The target is an HPt domain-containing protein from Desulfovibrionaceae.

Target sequence: MDTQAAMERLGIDPAGYAPILAVSAREIDKRLELCRAALADGNLADLALHAHTLKSTTSTIGAMKSAQYARSLEHAADAGKIDEAASHLRDLEKELRAVVCSIQAAQREITTTQPAGPTPRS

Starting minibinder sequence: SLEELAAEDEESKEEFMAIARRIRRSYRRKIREFNRRRREGKSSGELEAVRQRLIEQMEYFLEFFRDNASHYPDAVEIMREILREIRALA

Here is the predicted structure of the unmutated complex.
């Protein structure tokens, strides 16, 4: 995940980027569940919609490999290629778990490096 | 439960609104800096490059909100407002 490039594209600092990461991790988890349900129902229109959202979310936070898999999933769903879509969804899930773990690790690092209570540290 | 889903949706709405308001504050500060530099006589070529950069960055934010916060039109509208303000810079 290329967080520096993402912040530069958005014109924000780490303090502005952190809440975007937090909402993106929850959106990723939500959208993956929606993708799985849409695929199970054979609802390829919904699958393409959720894949499109995941492409936008992942590219915004600099998860470019995930964005590539989300694009492939969207394409397969639009083309009616259910087996290809299932394969791309598996690849996307694997990559997105790594992304969410990275976000959670970054958030834990922020929490552990900040003073707890009134400790004198600026 | 439907109450739990409604509460989670309200939390998500408030998070997107908070992000949008933070972006508005940050970019309005950038707009004020742009106008100050223009009044100080900075090169029109340098100012146009800054204006184009701000447009590009805000177009990214607008796309993100339209895709991820489409259910929260007030948040999307904040992005549109800022983009209009940037495009109006001379």
């Amino acid at each position: 995940m290329d967080t520096q490039a993402a912040m530069e594209r958005l014109g924000i600092d780490p303090a502005g980027y952190a809440p975007i990461l937090a909402v993106s991790a929850r959106e990723i988890d939500k959208r993956l569940e929606l993708c799985r349900a849409a695929l199970a129902d054979g609802n390829l229109a919904d699958l393409a919609l959720h894949a499109h959202t995941l492409k936008s979310t992942t590219s915004t936070i600099g998860a470019m490999k995930s964005a590539q898999y989300a694009r492939s999933l969207e394409h397969a769903a639009d083309a009616g290629k259910i087996d290809e879509a299932a394969s791309h969804l598996r690849d996307l899930e694997k990559e997105l778990r790594a992304v969410v773990c990275s976000i959670q690790a970054a958030q834990r690092e922020i929490t552990t490096t900040q003073p707890a209570g009134p400790t004198p540290r600026s | 439960s439907l109450e739990e889903l409604a509460a989670e949706d309200e939390e998500s709405k408030e998070e997107f609104m908070a992000i949008a308001r933070r972006i508005r504050r940050s970019y309005r500060r950038k707009i004020r800096e742009f106008n100050r530099r223009r009044r100080e006589g900075k090169s029109s070529g340098e100012l146009e490059a800054v204006r184009q950069r701000l447009i590009e960055q805000m177009e990214y934010f607008l796309e993100f909100f339209r895709d991820n916060a489409s259910h929260y039109p007030d948040a999307v509208e904040i992005m549109r407002e800022i983009l209009r303000e940037i495009r109006a810079l001379a």

All structures and binding effects described here are computed predictions rather than measurements.

Under p.Lys30Thr, the interface with the target is predicted to become much weaker. Lys30, in the binder's first helix, donates a hydrogen bond to the backbone of target Gly11, which lies in a loop. Threonine keeps no lasting contact there. It can also form hydrogen bonds, but it is probably too short to span the gap that lysine crosses. The starting design remains the current lead.

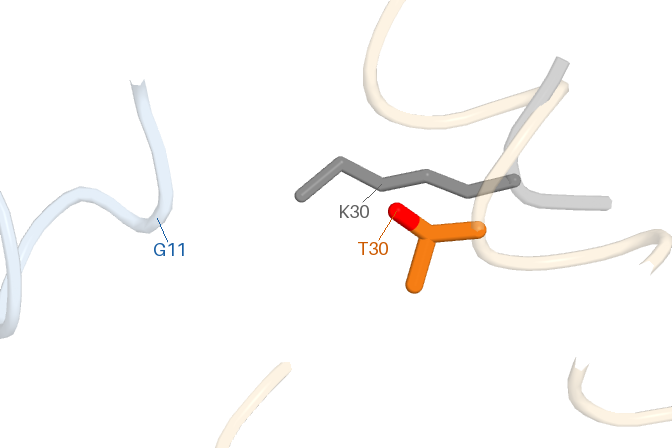
The p.Lys30Thr substitution near target Gly11, with the old side chain in gray, the new one in orange and target residues in blue. These views use one predicted model apiece and draw its polar contacts as dashes; the text follows the consensus of the predictions, so the two can differ.

Once the p.Gln57Ile mutant is considered, binding is expected to decrease relative to the current lead. Gln57, in the binder's second helix, both rests against target Leu10 and hydrogen-bonds to the backbone of target Glu8. Isoleucine preserves the nonpolar contact but has no polar group for the bond, and binder Arg53 also loses its bond to the Glu8 backbone. This stretch of target backbone appears to favor a polar partner.

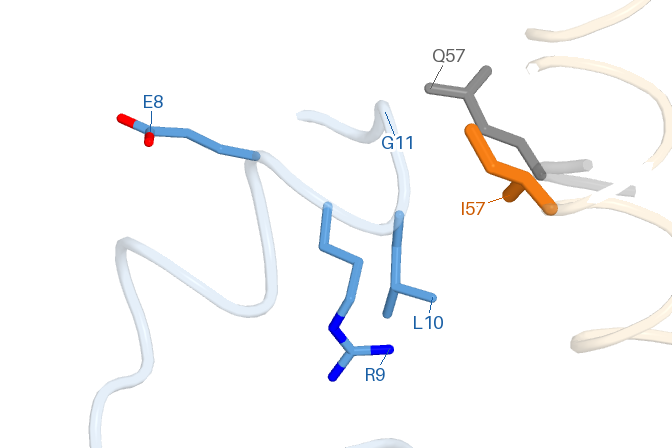
The p.Gln57Ile substitution beside target Glu8, Arg9, Leu10 and Gly11.

Here p.Ile19Arg is examined, and predicted binding is greatly diminished. Ile19 of the first helix sits against a nonpolar patch formed by target Pro19, Ile20 and Val23. The mutant cannot be placed reliably on the target, so its contacts are unknown. A long, charged side chain is plausibly a poor match for this hydrophobic surface.

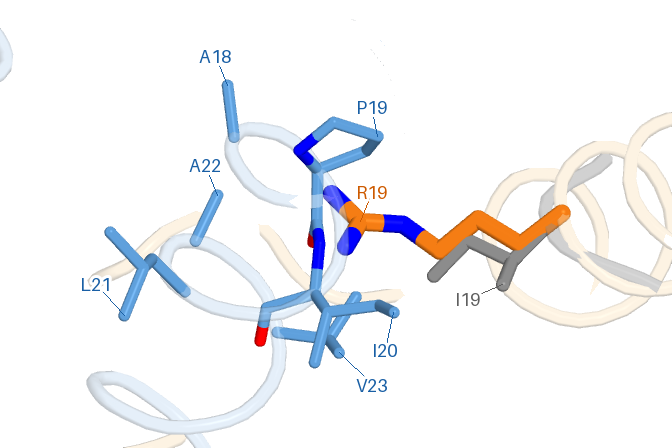
The p.Ile19Arg mutant laid onto the earlier design's pose, near target Pro19, Ile20 and Val23.

With p.Arg53Lys, the modelled interface becomes neither stronger nor weaker. Arg53 of the second helix hydrogen-bonds to the backbone of target Glu8, whereas lysine only grazes that residue. Meanwhile, binder Gln57 gains contact with target Arg9. The arginine's bond thus seems dispensable, at least with this conservative replacement, and the current lead stays as it is.

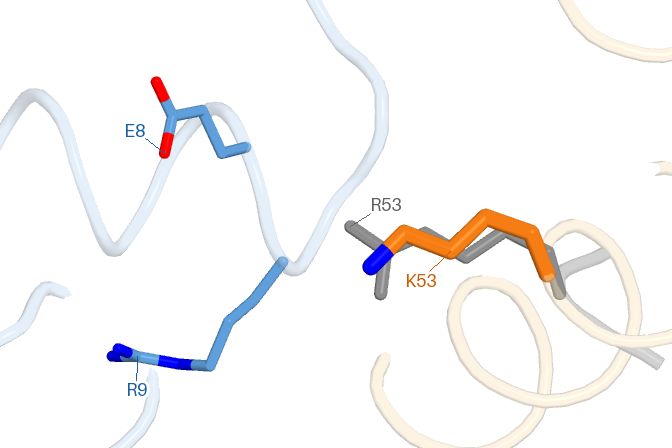
The p.Arg53Lys substitution near target Glu8 and Arg9.

For the p.Tyr27Ala mutant, binding is expected to stay level with the current lead. Tyr27 of the first helix hydrogen-bonds to the backbone of target Leu10, while alanine makes no persistent contact. The bond from binder Gln57 to the Glu8 backbone disappears too. The contacts do not explain why these losses are tolerated, but they show that a hydrogen bond in a model need not contribute much. The substitution is not kept.

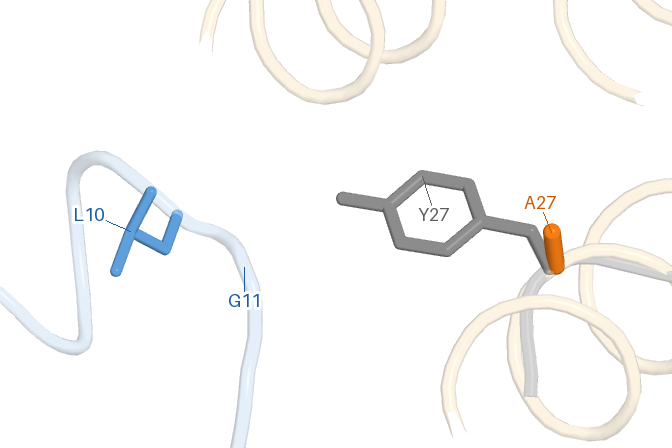
The p.Tyr27Ala substitution near target Leu10 and Gly11.

Next, p.Gln57Asn/p.Tyr60Ile is examined, and predicted binding is essentially unaffected. The shorter amide of Asn57 bonds to the backbone of target Arg9 instead of Glu8 and gives up the Leu10 contact, while binder Arg53 loses its Glu8 bond. A helical turn away, Tyr60 touches only target Arg9, but Ile60 also reaches Leu10 and Thr60 of the target. A gain and a loss could be cancelling, or both substitutions could be neutral. The pair is not carried forward.

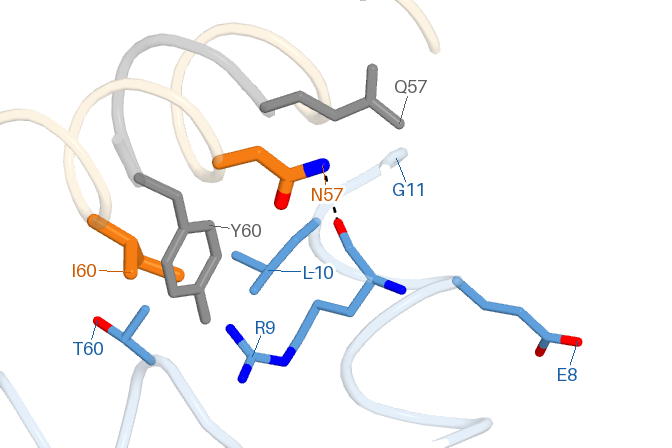
The p.Gln57Asn/p.Tyr60Ile substitutions among target Glu8, Arg9, Leu10, Gly11 and Thr60.

Under p.Arg22Ser, the interface is predicted to remain about as strong as before. Arg22 of the first helix lies over target Ala15 and Gly16, and the small serine has no consistent contact with the target. Arginine apparently contributes little against these small, uncharged residues. The current lead is unchanged.

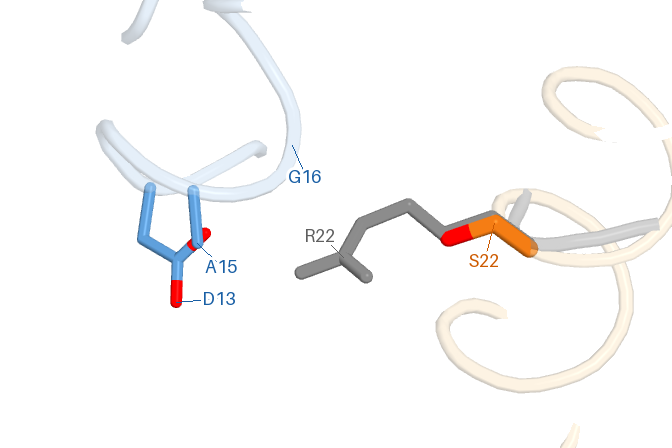
The p.Arg22Ser substitution near target Asp13, Ala15 and Gly16.

With the p.Phe64Tyr mutant, expected binding matches that of the current lead. Phe64 of the second helix leans against target Thr57 and Thr60. Tyrosine retains the Thr60 contact, loses the one with Thr57 and adds a hydrogen bond to target Ser24. Because a hydroxyl must shed water to bond at an interface, this may be a roughly even trade. Phenylalanine stays.

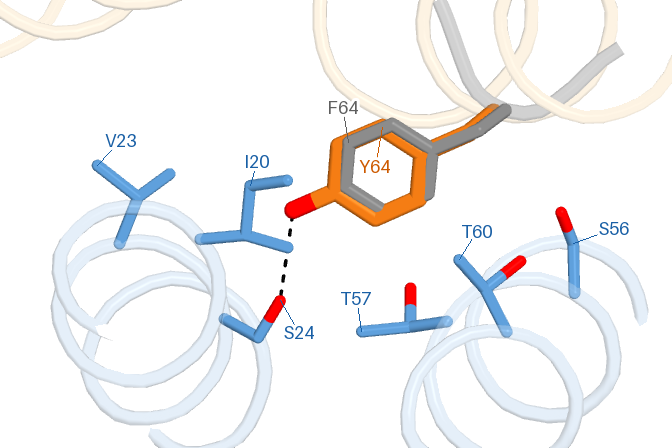
The p.Phe64Tyr substitution near target Ser24, Thr57 and Thr60.

When p.Arg53Phe/p.Asn68Leu is examined, predicted binding is diminished. Phe53 only brushes target Glu8, in place of the arginine's backbone bond. Farther along the second helix, Asn68 hydrogen-bonds to target Thr57, whereas Leu68 simply rests against Thr57 and Glu27. Binder Phe64 gains contact with target Ile20. Trading polar bonds for hydrophobic side chains beside polar target residues may be the cost, though neither substitution can be singled out.

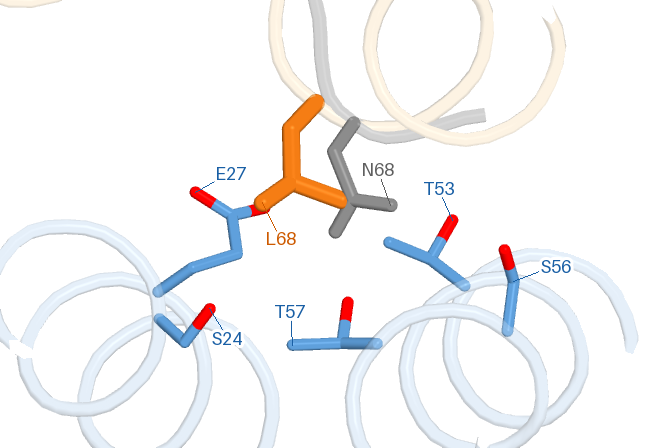
The p.Asn68Leu substitution of this mutant, near target Glu27, Ser56 and Thr57.

Under p.Glu14Arg/p.Arg22Tyr, the interface is predicted to become stronger. Binder position 14, in the first helix, has no sustained target contact as either glutamate or arginine. Tyr22 covers target Ala15 and Gly16 as arginine does, and additionally lies against and hydrogen-bonds to Asp13 in the target's loop. A flat ring tipped with a hydroxyl suits small residues next to a carboxylate. The contacts point toward Tyr22, but the charge reversal at position 14 could act indirectly, so the credit belongs to the pair. This mutant becomes the current lead.

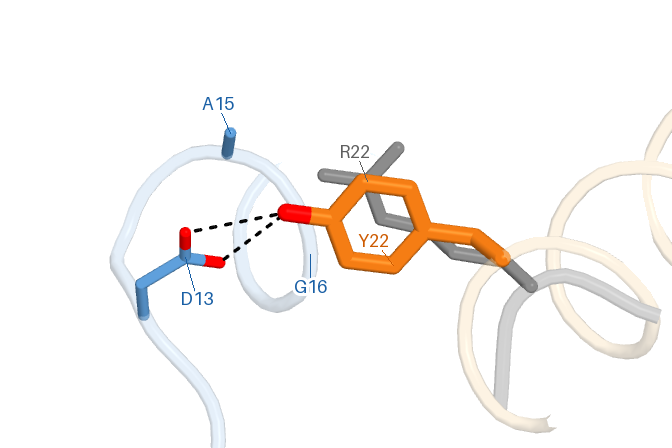
The p.Arg22Tyr substitution of this mutant, near target Asp13, Ala15 and Gly16.

Once p.Phe64Met is introduced, binding is expected to fall far below that of the current lead. In this lead, Phe64 contacts target Ile20 and Thr60, but methionine keeps only Thr60. Elsewhere, binder Phe61 loses Ile20, Tyr22 loses Ala15 and Gln57 loses its Glu8 bond, although Tyr60 gains Leu10. Since tyrosine is tolerated at position 64, a rigid aromatic ring probably supports the fit in a way that a flexible hydrophobic chain cannot.

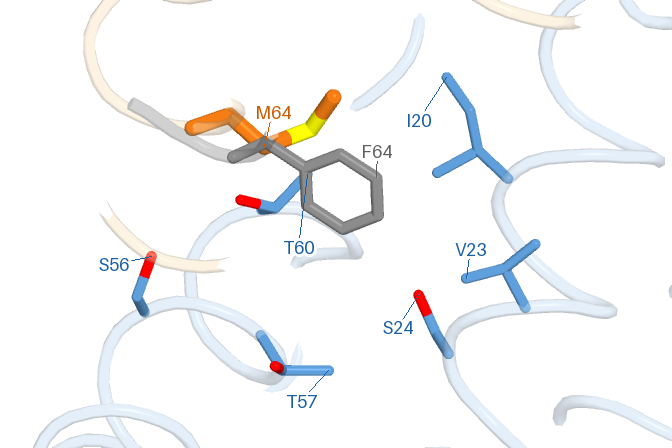
The p.Phe64Met substitution near target Ile20, Val23, Thr57 and Thr60.

Here p.Gln57Leu is examined, and modelled binding is sharply reduced. Like isoleucine, leucine maintains contact with target Leu10 but cannot bond to the Glu8 backbone. Binder Tyr22 and Arg53 gain bonds to the backbones of target Asp13 and Arg9, respectively, and Lys30 settles against Gly11. However, binder Phe61 loses its hydrophobic contacts with target Ile12 and Ile20. An amide at position 57 may help seat the second helix, and the new contacts evidently do not compensate.

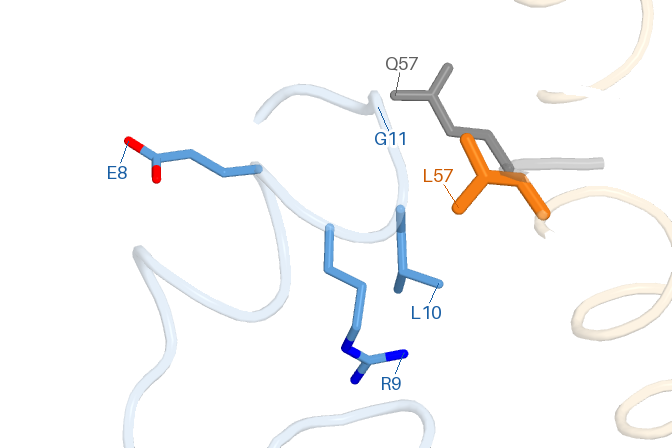
The p.Gln57Leu substitution beside target Glu8, Arg9, Leu10 and Gly11.

With p.Phe16His, the predicted interface becomes weaker. Phe16 of the first helix rests against target Val23, and so does histidine, so the contact pattern alone does not explain the decline. The smaller, more polar ring is probably a poorer partner for valine's methyl groups.

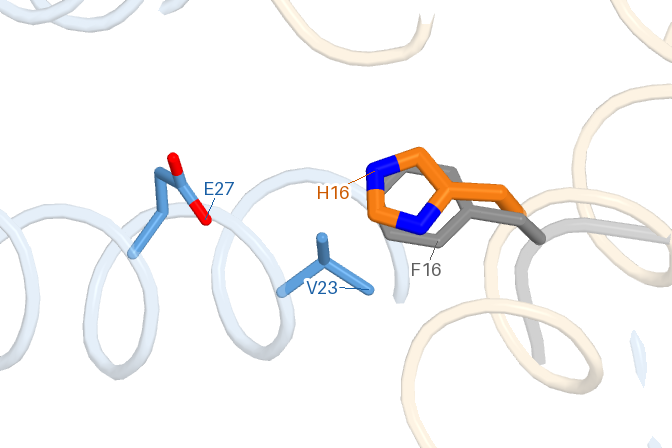
The p.Phe16His substitution near target Val23 and Glu27.

For the p.Tyr60Ile mutant, binding is expected to increase relative to the current lead. Isoleucine keeps the tyrosine's contact with target Arg9 and adds Leu10, suggesting that a compact, branched side chain fits this spot better. Binder Gln57 lets go of the Glu8 backbone and bonds to that of Arg9 instead. The earlier neutral result alongside p.Gln57Asn may mean that asparagine offsets this gain, although that mutant also differs at positions 14 and 22. This design becomes the current lead, retaining Arg14 and Tyr22.

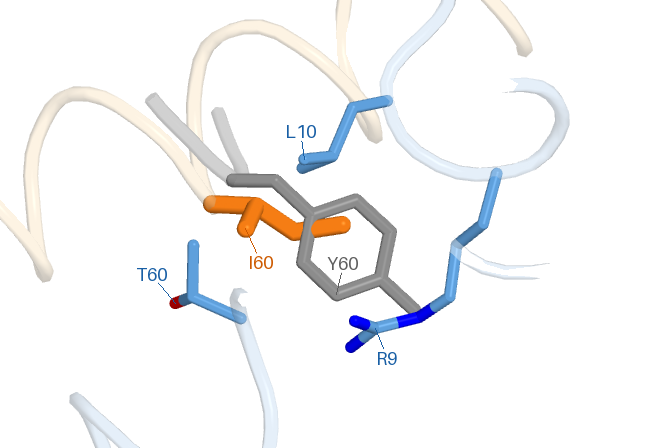
The p.Tyr60Ile substitution near target Arg9, Leu10 and Thr60.

When p.Gln57Lys/p.Phe64Ser is examined, predicted binding is greatly diminished. In the current lead, Gln57 bonds to the Arg9 backbone and touches Leu10, while Phe64 spans target Ile20, Val23, Thr57 and Thr60. No trustworthy placement emerges for the mutant. Serine probably leaves a cavity, and lysine may bring a positive charge near target Arg9, but their effects cannot be separated.

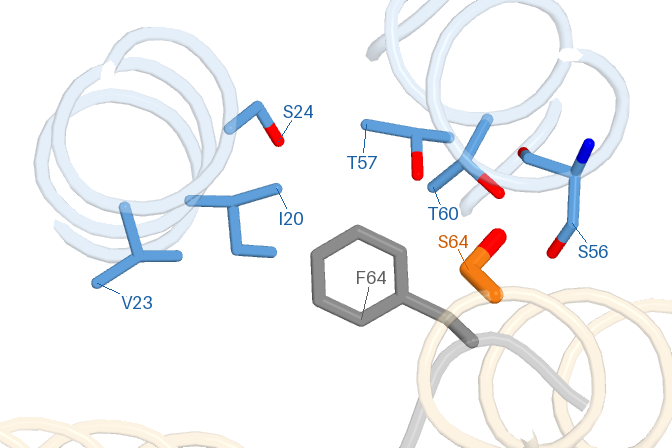
The p.Phe64Ser substitution of this mutant, laid onto the earlier design's pose near target Ile20, Val23, Thr57 and Thr60.

Under p.Ile19Arg/p.Asn68Gly, the interface is predicted to become much weaker. Arg19 bonds to the backbone of target Pro19 and still touches Pro19 and Val23, but loses Ile20. Gly68 only skims the target, giving up the asparagine's Thr57 bond and close contact with Glu27. Binder Glu15, Phe64 and Asp67 also lose contact with target Val23, Thr57 and Thr53, respectively. Arg19 is strongly unfavorable on its own in the starting design, so it may account for much of the loss, leaving glycine's share uncertain.

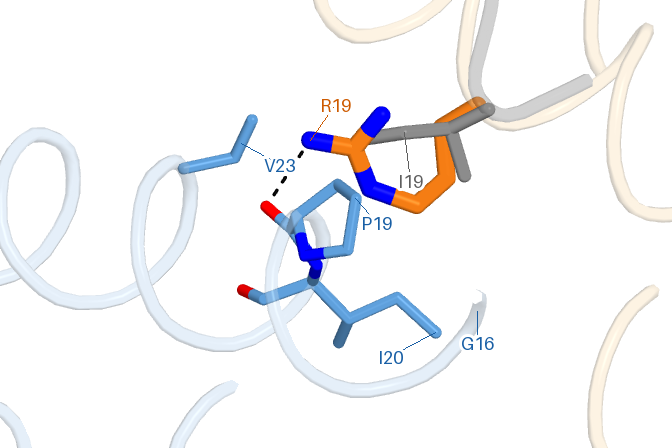
The p.Ile19Arg substitution of this mutant, near target Gly16, Pro19, Ile20 and Val23.

The best design overall carries p.Glu14Arg/p.Arg22Tyr/p.Tyr60Ile. It is predicted to bind far better than the starting design, with a confidently modelled interface.

Final sequence: SLEELAAEDEESKREFMAIARYIRRSYRRKIREFNRRRREGKSSGELEAVRQRLIEQMEIFLEFFRDNASHYPDAVEIMREILREIRALA

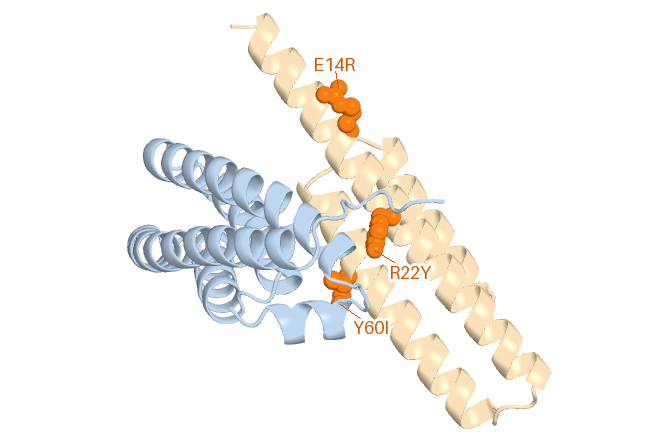
The final complex, with the target in pale blue, the binder in pale orange and the side chains that differ from the start as orange spheres.

For this target, the predictions favor a hydrophobic center covering Leu10, Ile12, Pro19, Ile20 and Val23. On the binder, that means phenylalanine at position 16, isoleucine at 19 and 60, and an aromatic ring at 64, alongside Phe61, which is never varied. Around this center, they favor the long reach of Lys30 to the target's Gly11 backbone, an amide at 57, preferably glutamine, and Tyr22 beside target Asp13, supported only in combination with Arg14. Binder Glu15, Asp67 and Asn68 add polar links to target Arg26, Ser56 and Thr57, though their individual worth is untested. Binder Tyr27 and Arg53 appear more negotiable, tolerating alanine and lysine, respectively.

The predictions disfavor arginine at binder position 19, histidine at 16, a short side chain at 30, an aliphatic one at 57 and loss of the ring at 64. Extra hydrogen bonds do not reliably help, particularly when hydrophobic contact with target Ile20 is lost along the way.